Designing a minibinder against a polyketide cyclase/dehydrase/lipid transport protein from Actinomycetes

Target sequence: MLLNELDALPTLWEVQGTVAAPVAAVAELLLAVTAGRVGDDNLLVLARASAARQGAMTVVADGHTFRAELAGHVEPVEIQVDGCRLAVQSWYGGVHAVTACSTGTRVVHRVQRVLPEHPGFAPGIAELGMRTRMARDLQQVLAVIADRLGC

Starting binder: SIRRGGKMYALLRTPEGGLVPLNIDLREDGKAVINGAEYTAEQAERLLRFLRFSLKEVEMDSPEEAEDKEADIEALEDAIKRVLQ

Co-folded model of the target and the binder:
Amino acid sequence: MLLNELDALPTLWEVQGTVAAPVAAVAELLLAVTAGRVGDDNLLVLARASAARQGAMTVVADGHTFRAELAGHVEPVEIQVDGCRLAVQSWYGGVHAVTACSTGTRVVHRVQRVLPEHPGFAPGIAELGMRTRMARDLQQVLAVIADRLGC
Amino acid sequence: SIRRGGKMYALLRTPEGGLVPLNIDLREDGKAVINGAEYTAEQAERLLRFLRFSLKEVEMDSPEEAEDKEADIEALEDAIKRVLQ
Repeated sequence: MLLNELDALPTLWEVQGTVAAPVAAVAELLLAVTAGRVGDDNLLVLARASAARQGAMTVVADGHTFRAELAGHVEPVEIQVDGCRLAVQSWYGGVHAVTACSTGTRVVHRVQRVLPEHPGFAPGIAELGMRTRMARDLQQVLAVIADRLGC
Repeated sequence: SIRRGGKMYALLRTPEGGLVPLNIDLREDGKAVINGAEYTAEQAERLLRFLRFSLKEVEMDSPEEAEDKEADIEALEDAIKRVLQ
């Protein structure tokens, strides 16, 4: 699904926070996606801390998009970036967006249901505690960004 | 038979203390019936792997719930093996 189409889907959950740094500096750290093996200190992994707890991730370039295989996941996630958004999608979409604000940068993480045909009762399990995990993961990402930028 | 070897039942536990039954009947034609719905082997594998991934992400409040979660994950792993033969 294209990033604009994903971002237009109904929001299941949304969490947000701020970091006292210029939006360009935050975007350079948060929206940087390159091919290769990613470790626990990678912001793509931290933004999806649930995936990190399930193993290492390898990012592969696929034209103008990226894909990553998550250990324990049924299929690779699709990764798209633009100047202000990072989108990761599988059964669920997740869009991190950065915008300038009066105190620095606002980061918003929105999750959407994509779901394949015949998801069964899997959404009922996957969505349990999801917003709480999103909020925790975002705070961890923001703390890492603040630390790396010296703020 | 294959049908007898492919049949499985588990109760998956939720953090709220609820139970979600998992009924799997693996048919000789390679299809699976999971909780009354029919899946191809590929669809069943995708569903069961996604359930396992999702269950691993659920935080449990007590040691007893954590032990039950581990048992549920093992049941899902066994079901995936049976679907893949």

All the structures and binding effects that follow come from computation, and none has been measured.

What happens if we begin with F50L, in the binder's first helix?

Result: The mutation is predicted to weaken binding, so we keep the starting design. F50 lies against the target's W91, Y92, A122 and A126, whereas the leucine variant cannot be placed reliably. Leucine is also hydrophobic, but this partly aromatic patch probably suits a larger, flat ring.

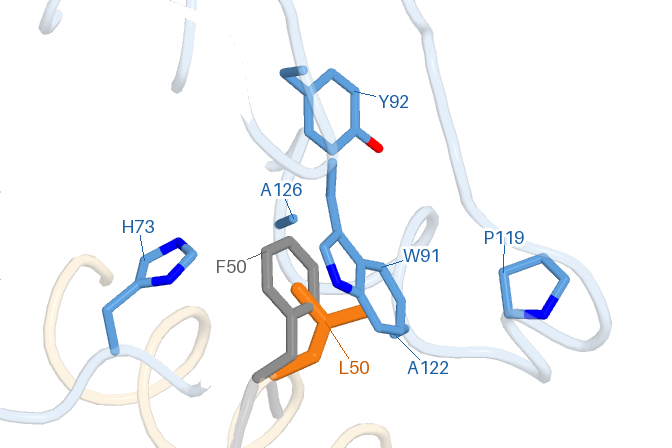
F50L near target W91, Y92, A122 and A126, with the old side chain gray, the new one orange and target residues blue. Each close-up shows one of several predicted models, with close polar atoms joined by dashes; the text counts only contacts that most of the models share.

How does the starting binder respond to L12K, N35Y and Y39W together?

Result: It is less likely to bind, by the model, and we discard all three. Beforehand, L12 grazes the target's I125, the loop residue N35 rests on its F121, and Y39 skims its H118 and G120. The variant has no dependable pose. A charge beside isoleucine could be costly, as could the bulkier rings, but we cannot separate these effects.

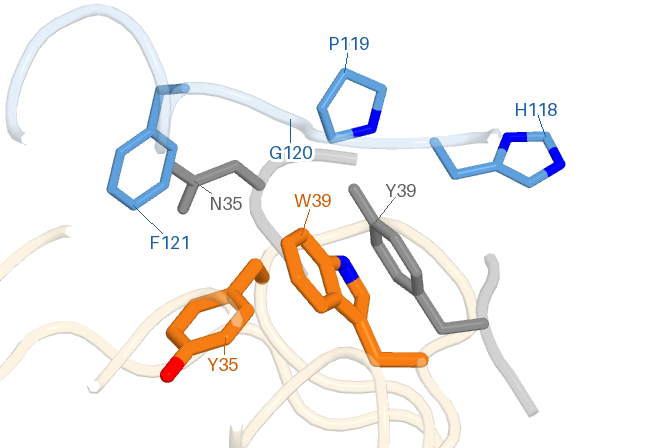
Y39W and N35Y beside target H118, P119, G120 and F121.

What about T14S at the end of a strand, P15A in the following loop and Q43E in the first helix?

Result: Binding is predicted to strengthen, and this becomes the best design so far. T14 and P15 both lean on the target's L128. Afterward S14 only brushes that area, while A15 sits against the target's G124 and E127 and forms a backbone-to-backbone hydrogen bond with G124. Alanine has the backbone NH that proline lacks, and more freedom of movement, either of which may help. E43 loses glutamine's faint touch on target H118. Elsewhere, binder L47, L51 and V58 gain contact with target W91, A126 and L128, respectively. The credit belongs to the three mutations as a set.

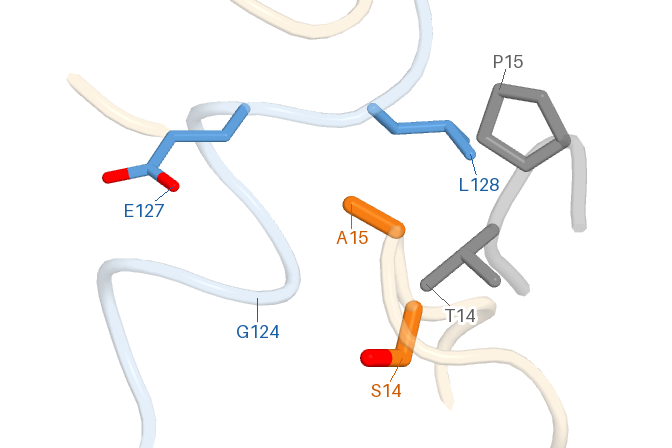
P15A and T14S beside target G124, E127 and L128.

Suppose we now add R13Y, Y39G and F50S. What would you expect?

Result: This variant is much less likely to bind, by the model, and is dropped. No trustworthy pose emerges. R13 has only glancing contacts to lose, but glycine removes the Y39 ring from the target's P119, and serine removes the F50 ring from its H73, W91, Y92 and A126. Given the first round, losing F50 is a plausible cause, though it is not isolated here.

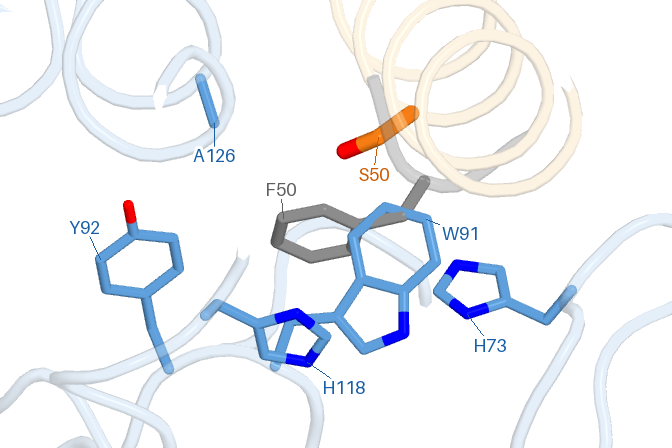
F50S among target H73, W91, Y92 and A126.

Does the combination of V20T, S54N and M60L make a difference?

Result: It is predicted to weaken binding, and we leave it behind. T20 meets the target's F121 and I125 just as valine does, and N54 stays on its A126. L60 loses methionine's light contact with target L128, while binder R49 and L51 come away from target V74 and A126. Threonine resembles valine in shape, but its hydroxyl may be poorly accommodated between hydrophobic neighbors.

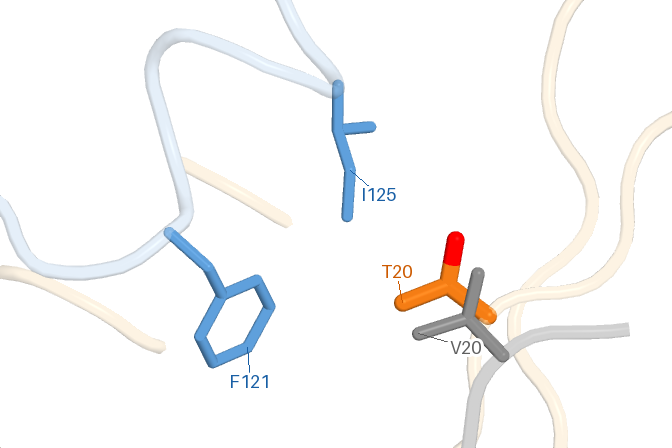
V20T against target F121 and I125.

What does L47F, in the first helix, do on its own?

Result: The model makes the binder far less likely to bind, so leucine stays. L47 contacts the target's W91 and F121. Phenylalanine keeps those and reaches its P119 and A122 as well, while binder V20 loses target I125. The added contacts do not explain the outcome. Perhaps the rigid ring crowds the space and disturbs the packing around it.

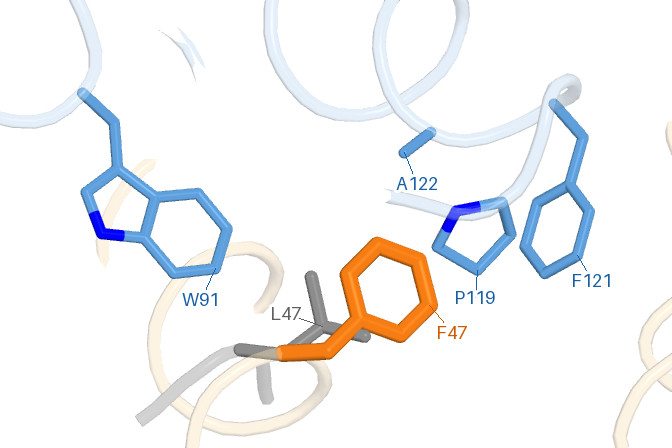
L47F among target W91, P119, F121 and A122.

How do N35L, R52Q and E57T fare as a group?

Result: Predicted binding weakens sharply, and none is kept. In the best design so far, N35 touches the target's F121, R52 just reaches its G72, and E57 hydrogen-bonds to its S50 and Q54 while lying against R133. The variant's position is too uncertain to read new contacts. Threonine is shorter than glutamate and uncharged, so it may fail to sustain that polar network.

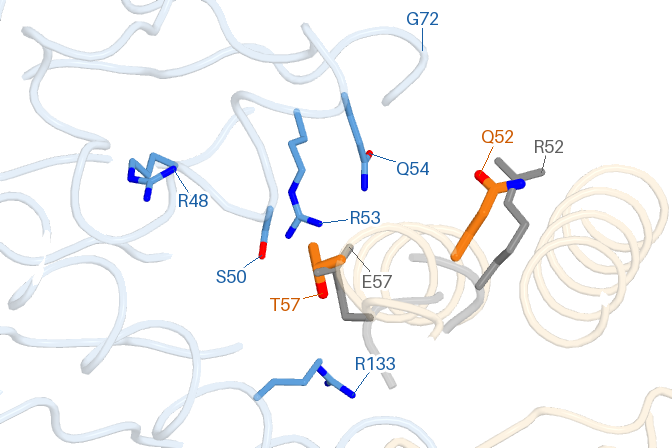
E57T and R52Q near target S50, R53, Q54, G72 and R133.

And if we change only that loop residue, with N35E?

Result: The binder is more likely to bind, by the model, and we carry E35 forward. The pose shifts, and position 35 moves from the target's F121 to its P119. Binder I34 and A37 also settle on P119, and Y39 hydrogen-bonds to target H118. In exchange, L12 leaves target I125 and A15 loses its bond to G124. E35 makes no salt bridge, so the gain may come from reseating the binder on this target loop.

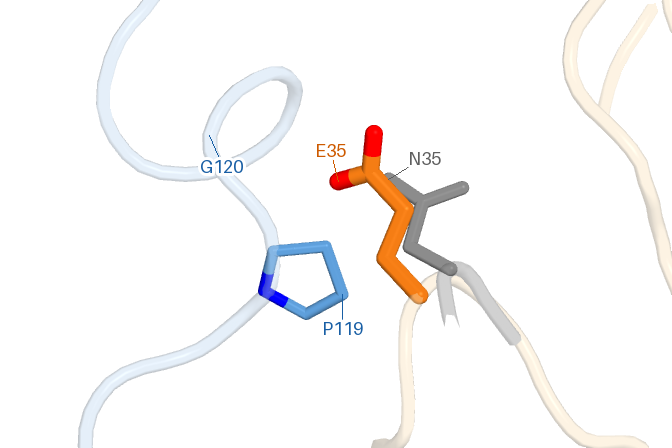
N35E beside target P119 and G120.

What follows from D25E and R49D, together with the reversal E35N?

Result: These mutations are predicted to weaken binding, so the E35 design stands. N35 returns to the target's F121 and the pose shifts again, restoring the A15 bond to G124 but giving up the recent contacts with P119 and H118. Where R49 simply rests on target V74, D49 also hydrogen-bonds to its backbone. Position 25 makes no lasting target contact with either side chain.

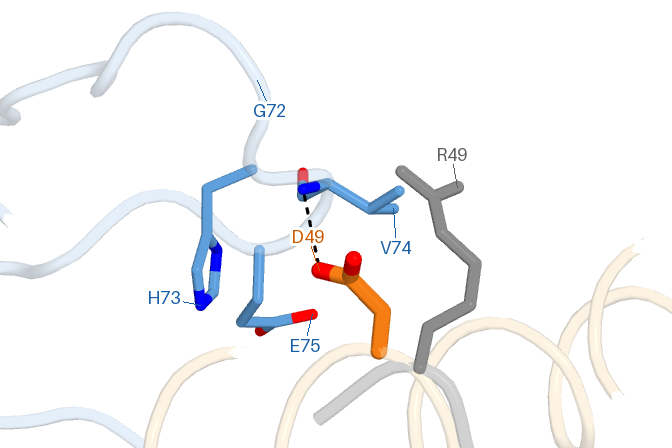
R49D beside target G72, H73, V74 and E75.

Now take E35N and R49D again, this time with A75L in the binder's second helix. Which way does it go?

Result: This version is predicted to strengthen binding and becomes the best design so far. The same trade occurs, with N35 back on the target's F121, A15 bonded to G124, and the loop contacts gained with E35 lost. Here D49 hydrogen-bonds to target H73 as well as the V74 backbone, a job that suits a short carboxylate, and binder R13 gains target L128.

Yet this variant differs from the previous one only at binder positions 25 and 75, and neither holds a steady contact with the target. L75 might stabilize the binder's fold, or E25 might have been harmful. We cannot credit D49 alone.

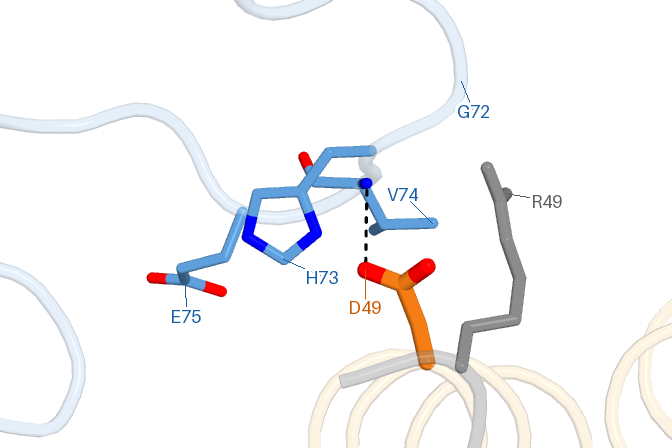
R49D, here accompanied by E35N and A75L, beside target H73 and V74.

How much does the single mutation E57Q matter?

Result: It is predicted to weaken binding greatly, and we retain glutamate. E57, near the end of the first helix, forms a salt bridge with the target's R53, hydrogen-bonds to its Q54 and rests on its S50. Q57 only skims this region. Since the two side chains are nearly the same size, the negative charge is probably what this arginine-rich patch needs.

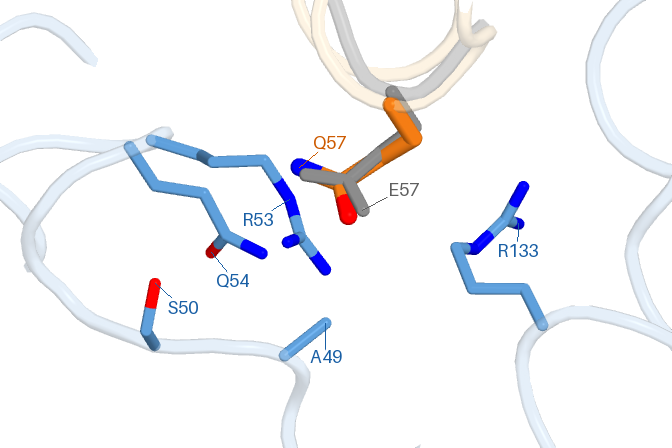
E57Q near target S50, R53, Q54 and R133.

What would R13K, K56A and E59K do?

Result: By the model, the binder becomes much less likely to bind, and we reject the set. Before the change, R13 lies on the target's L128 and K56 on its Q54, while the loop residue E59 touches its R133 and forms a salt bridge with R136. The variant yields no reliable pose. Reversing the charge beside those arginines is the likeliest culprit, though the other mutations may contribute.

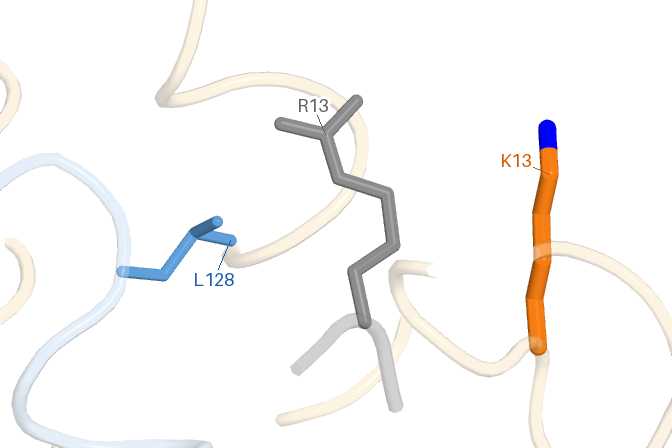
R13K next to target L128.

Consider A15G with E45V and K56I. Does the binder gain or lose?

Result: Binding is predicted to weaken, so the best design so far is unchanged. G15 keeps the backbone bond to the target's G124 but loses alanine's packing against G124, E127 and L128. V45 and I56 still touch target V74 and Q54, respectively, while binder R13 leaves L128 and E57 loses its bond to Q54. Even a methyl group may be useful at position 15, although this round does not test it alone.

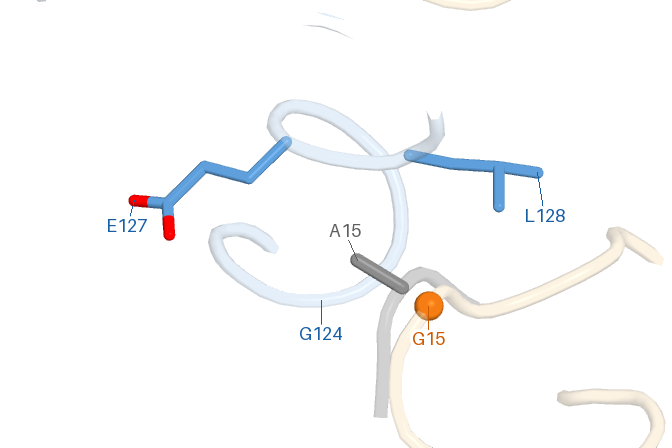
A15G beside target G124, E127 and L128.

What happens when E59K comes with S14A and S54T instead?

Result: The design is far less likely to bind, by the model, and is set aside. A14, like serine, makes only faint contact, and T54 stays on the target's A126. K59, however, loses touch with the target, including the R136 salt bridge. The pose shifts, and binder R13 and A15 slip off target L128. Both variants carrying K59 fare poorly, which fits repulsion from the target's arginines.

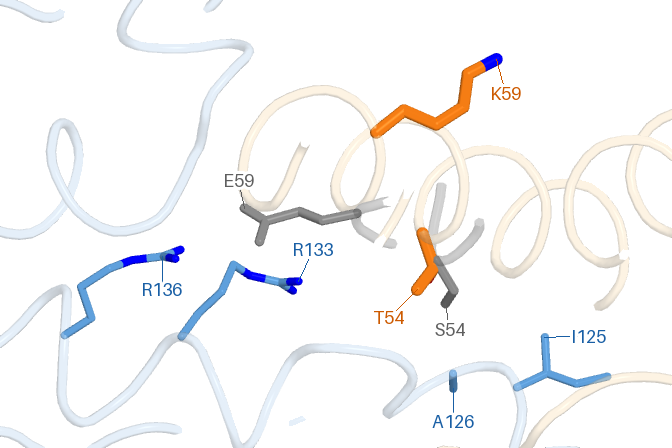
S54T and E59K near target I125, A126, R133 and R136.

Where do S54T, L55M and E57R take us, all in the first helix?

Result: A large weakening of binding is predicted, and we keep none of them. T54 again rests on the target's A126, and M55 grazes its I125, where leucine has no steady contact. R57 touches target S50 and makes a backbone hydrogen bond with R133, but it forfeits the R53 salt bridge and brings positive charge close to R133. This agrees with the preference for an acid suggested by E57Q.

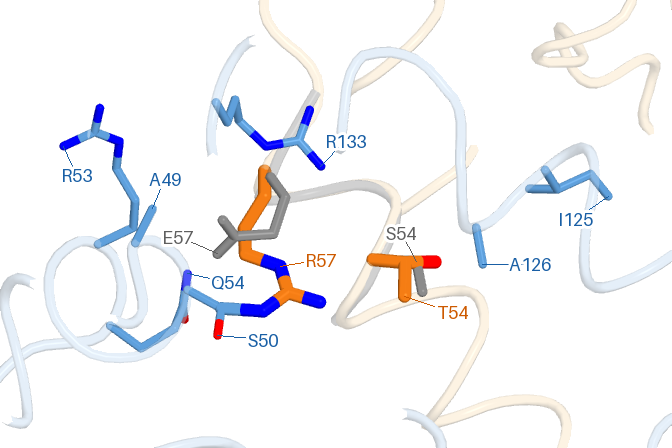
E57R and S54T near target S50, R53, A126 and R133.

What do you expect from A15M, F50G and V58A?

Result: This binder is much less likely to bind, by the model, so we do not adopt it. Its pose cannot be settled. Glycine strips away the ring lying on the target's W91, Y92 and A126, and A58 shortens a side chain that rests on its L128. Methionine may also be too large for the spot A15 occupies beside target G124. Any of these could contribute.

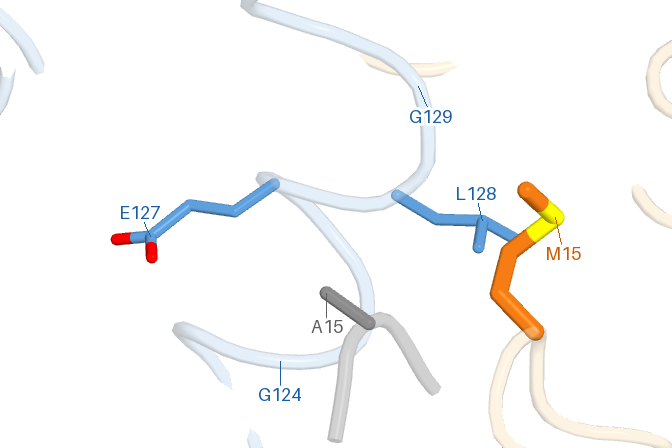
A15M near target G124, E127, L128 and G129.

The best design overall is therefore the one from round 10. It differs from the start by T14S, P15A, Q43E, R49D and A75L, with N35 restored. It is modelled with a confident interface and is far more likely to bind than the starting design.

Final binder: SIRRGGKMYALLRSAEGGLVPLNIDLREDGKAVINGAEYTAEEAERLLDFLRFSLKEVEMDSPEEAEDKEADIELLEDAIKRVLQ

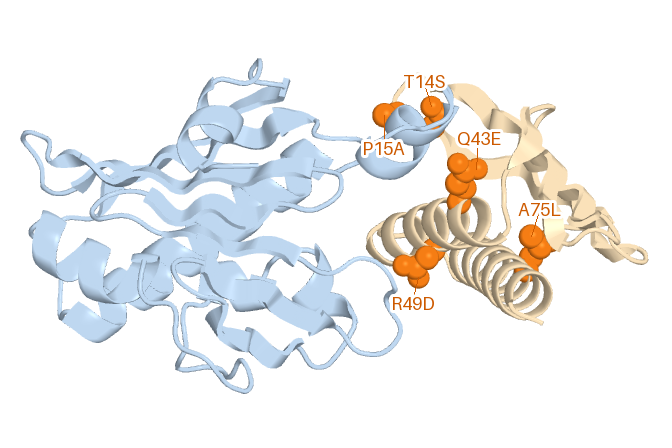
The final complex, with the target pale blue, the binder pale orange and side chains that differ from the start as orange spheres.

So what does this target want from a binder? The predictions favor a hydrophobic center, with the binder's F50 ring on target W91, Y92 and A126, and its L12, V20, L22 and L51 covering the F121 and I125 patch. They favor leucine over phenylalanine at binder position 47, and the best design has a small alanine at 15, whose backbone bonds to target G124.

Around that center, they favor acids: binder E57 paired with target R53, and E59 with R136. Binder D49 bonds to the target's H73 and V74 loop, though its own benefit is unproven, and position 35 can be asparagine or glutamate depending on the other residues. The changes to avoid, by these predictions, are shrinking F50, adding bulk at 47, neutralizing E57, and placing positive charge at 57 or 59.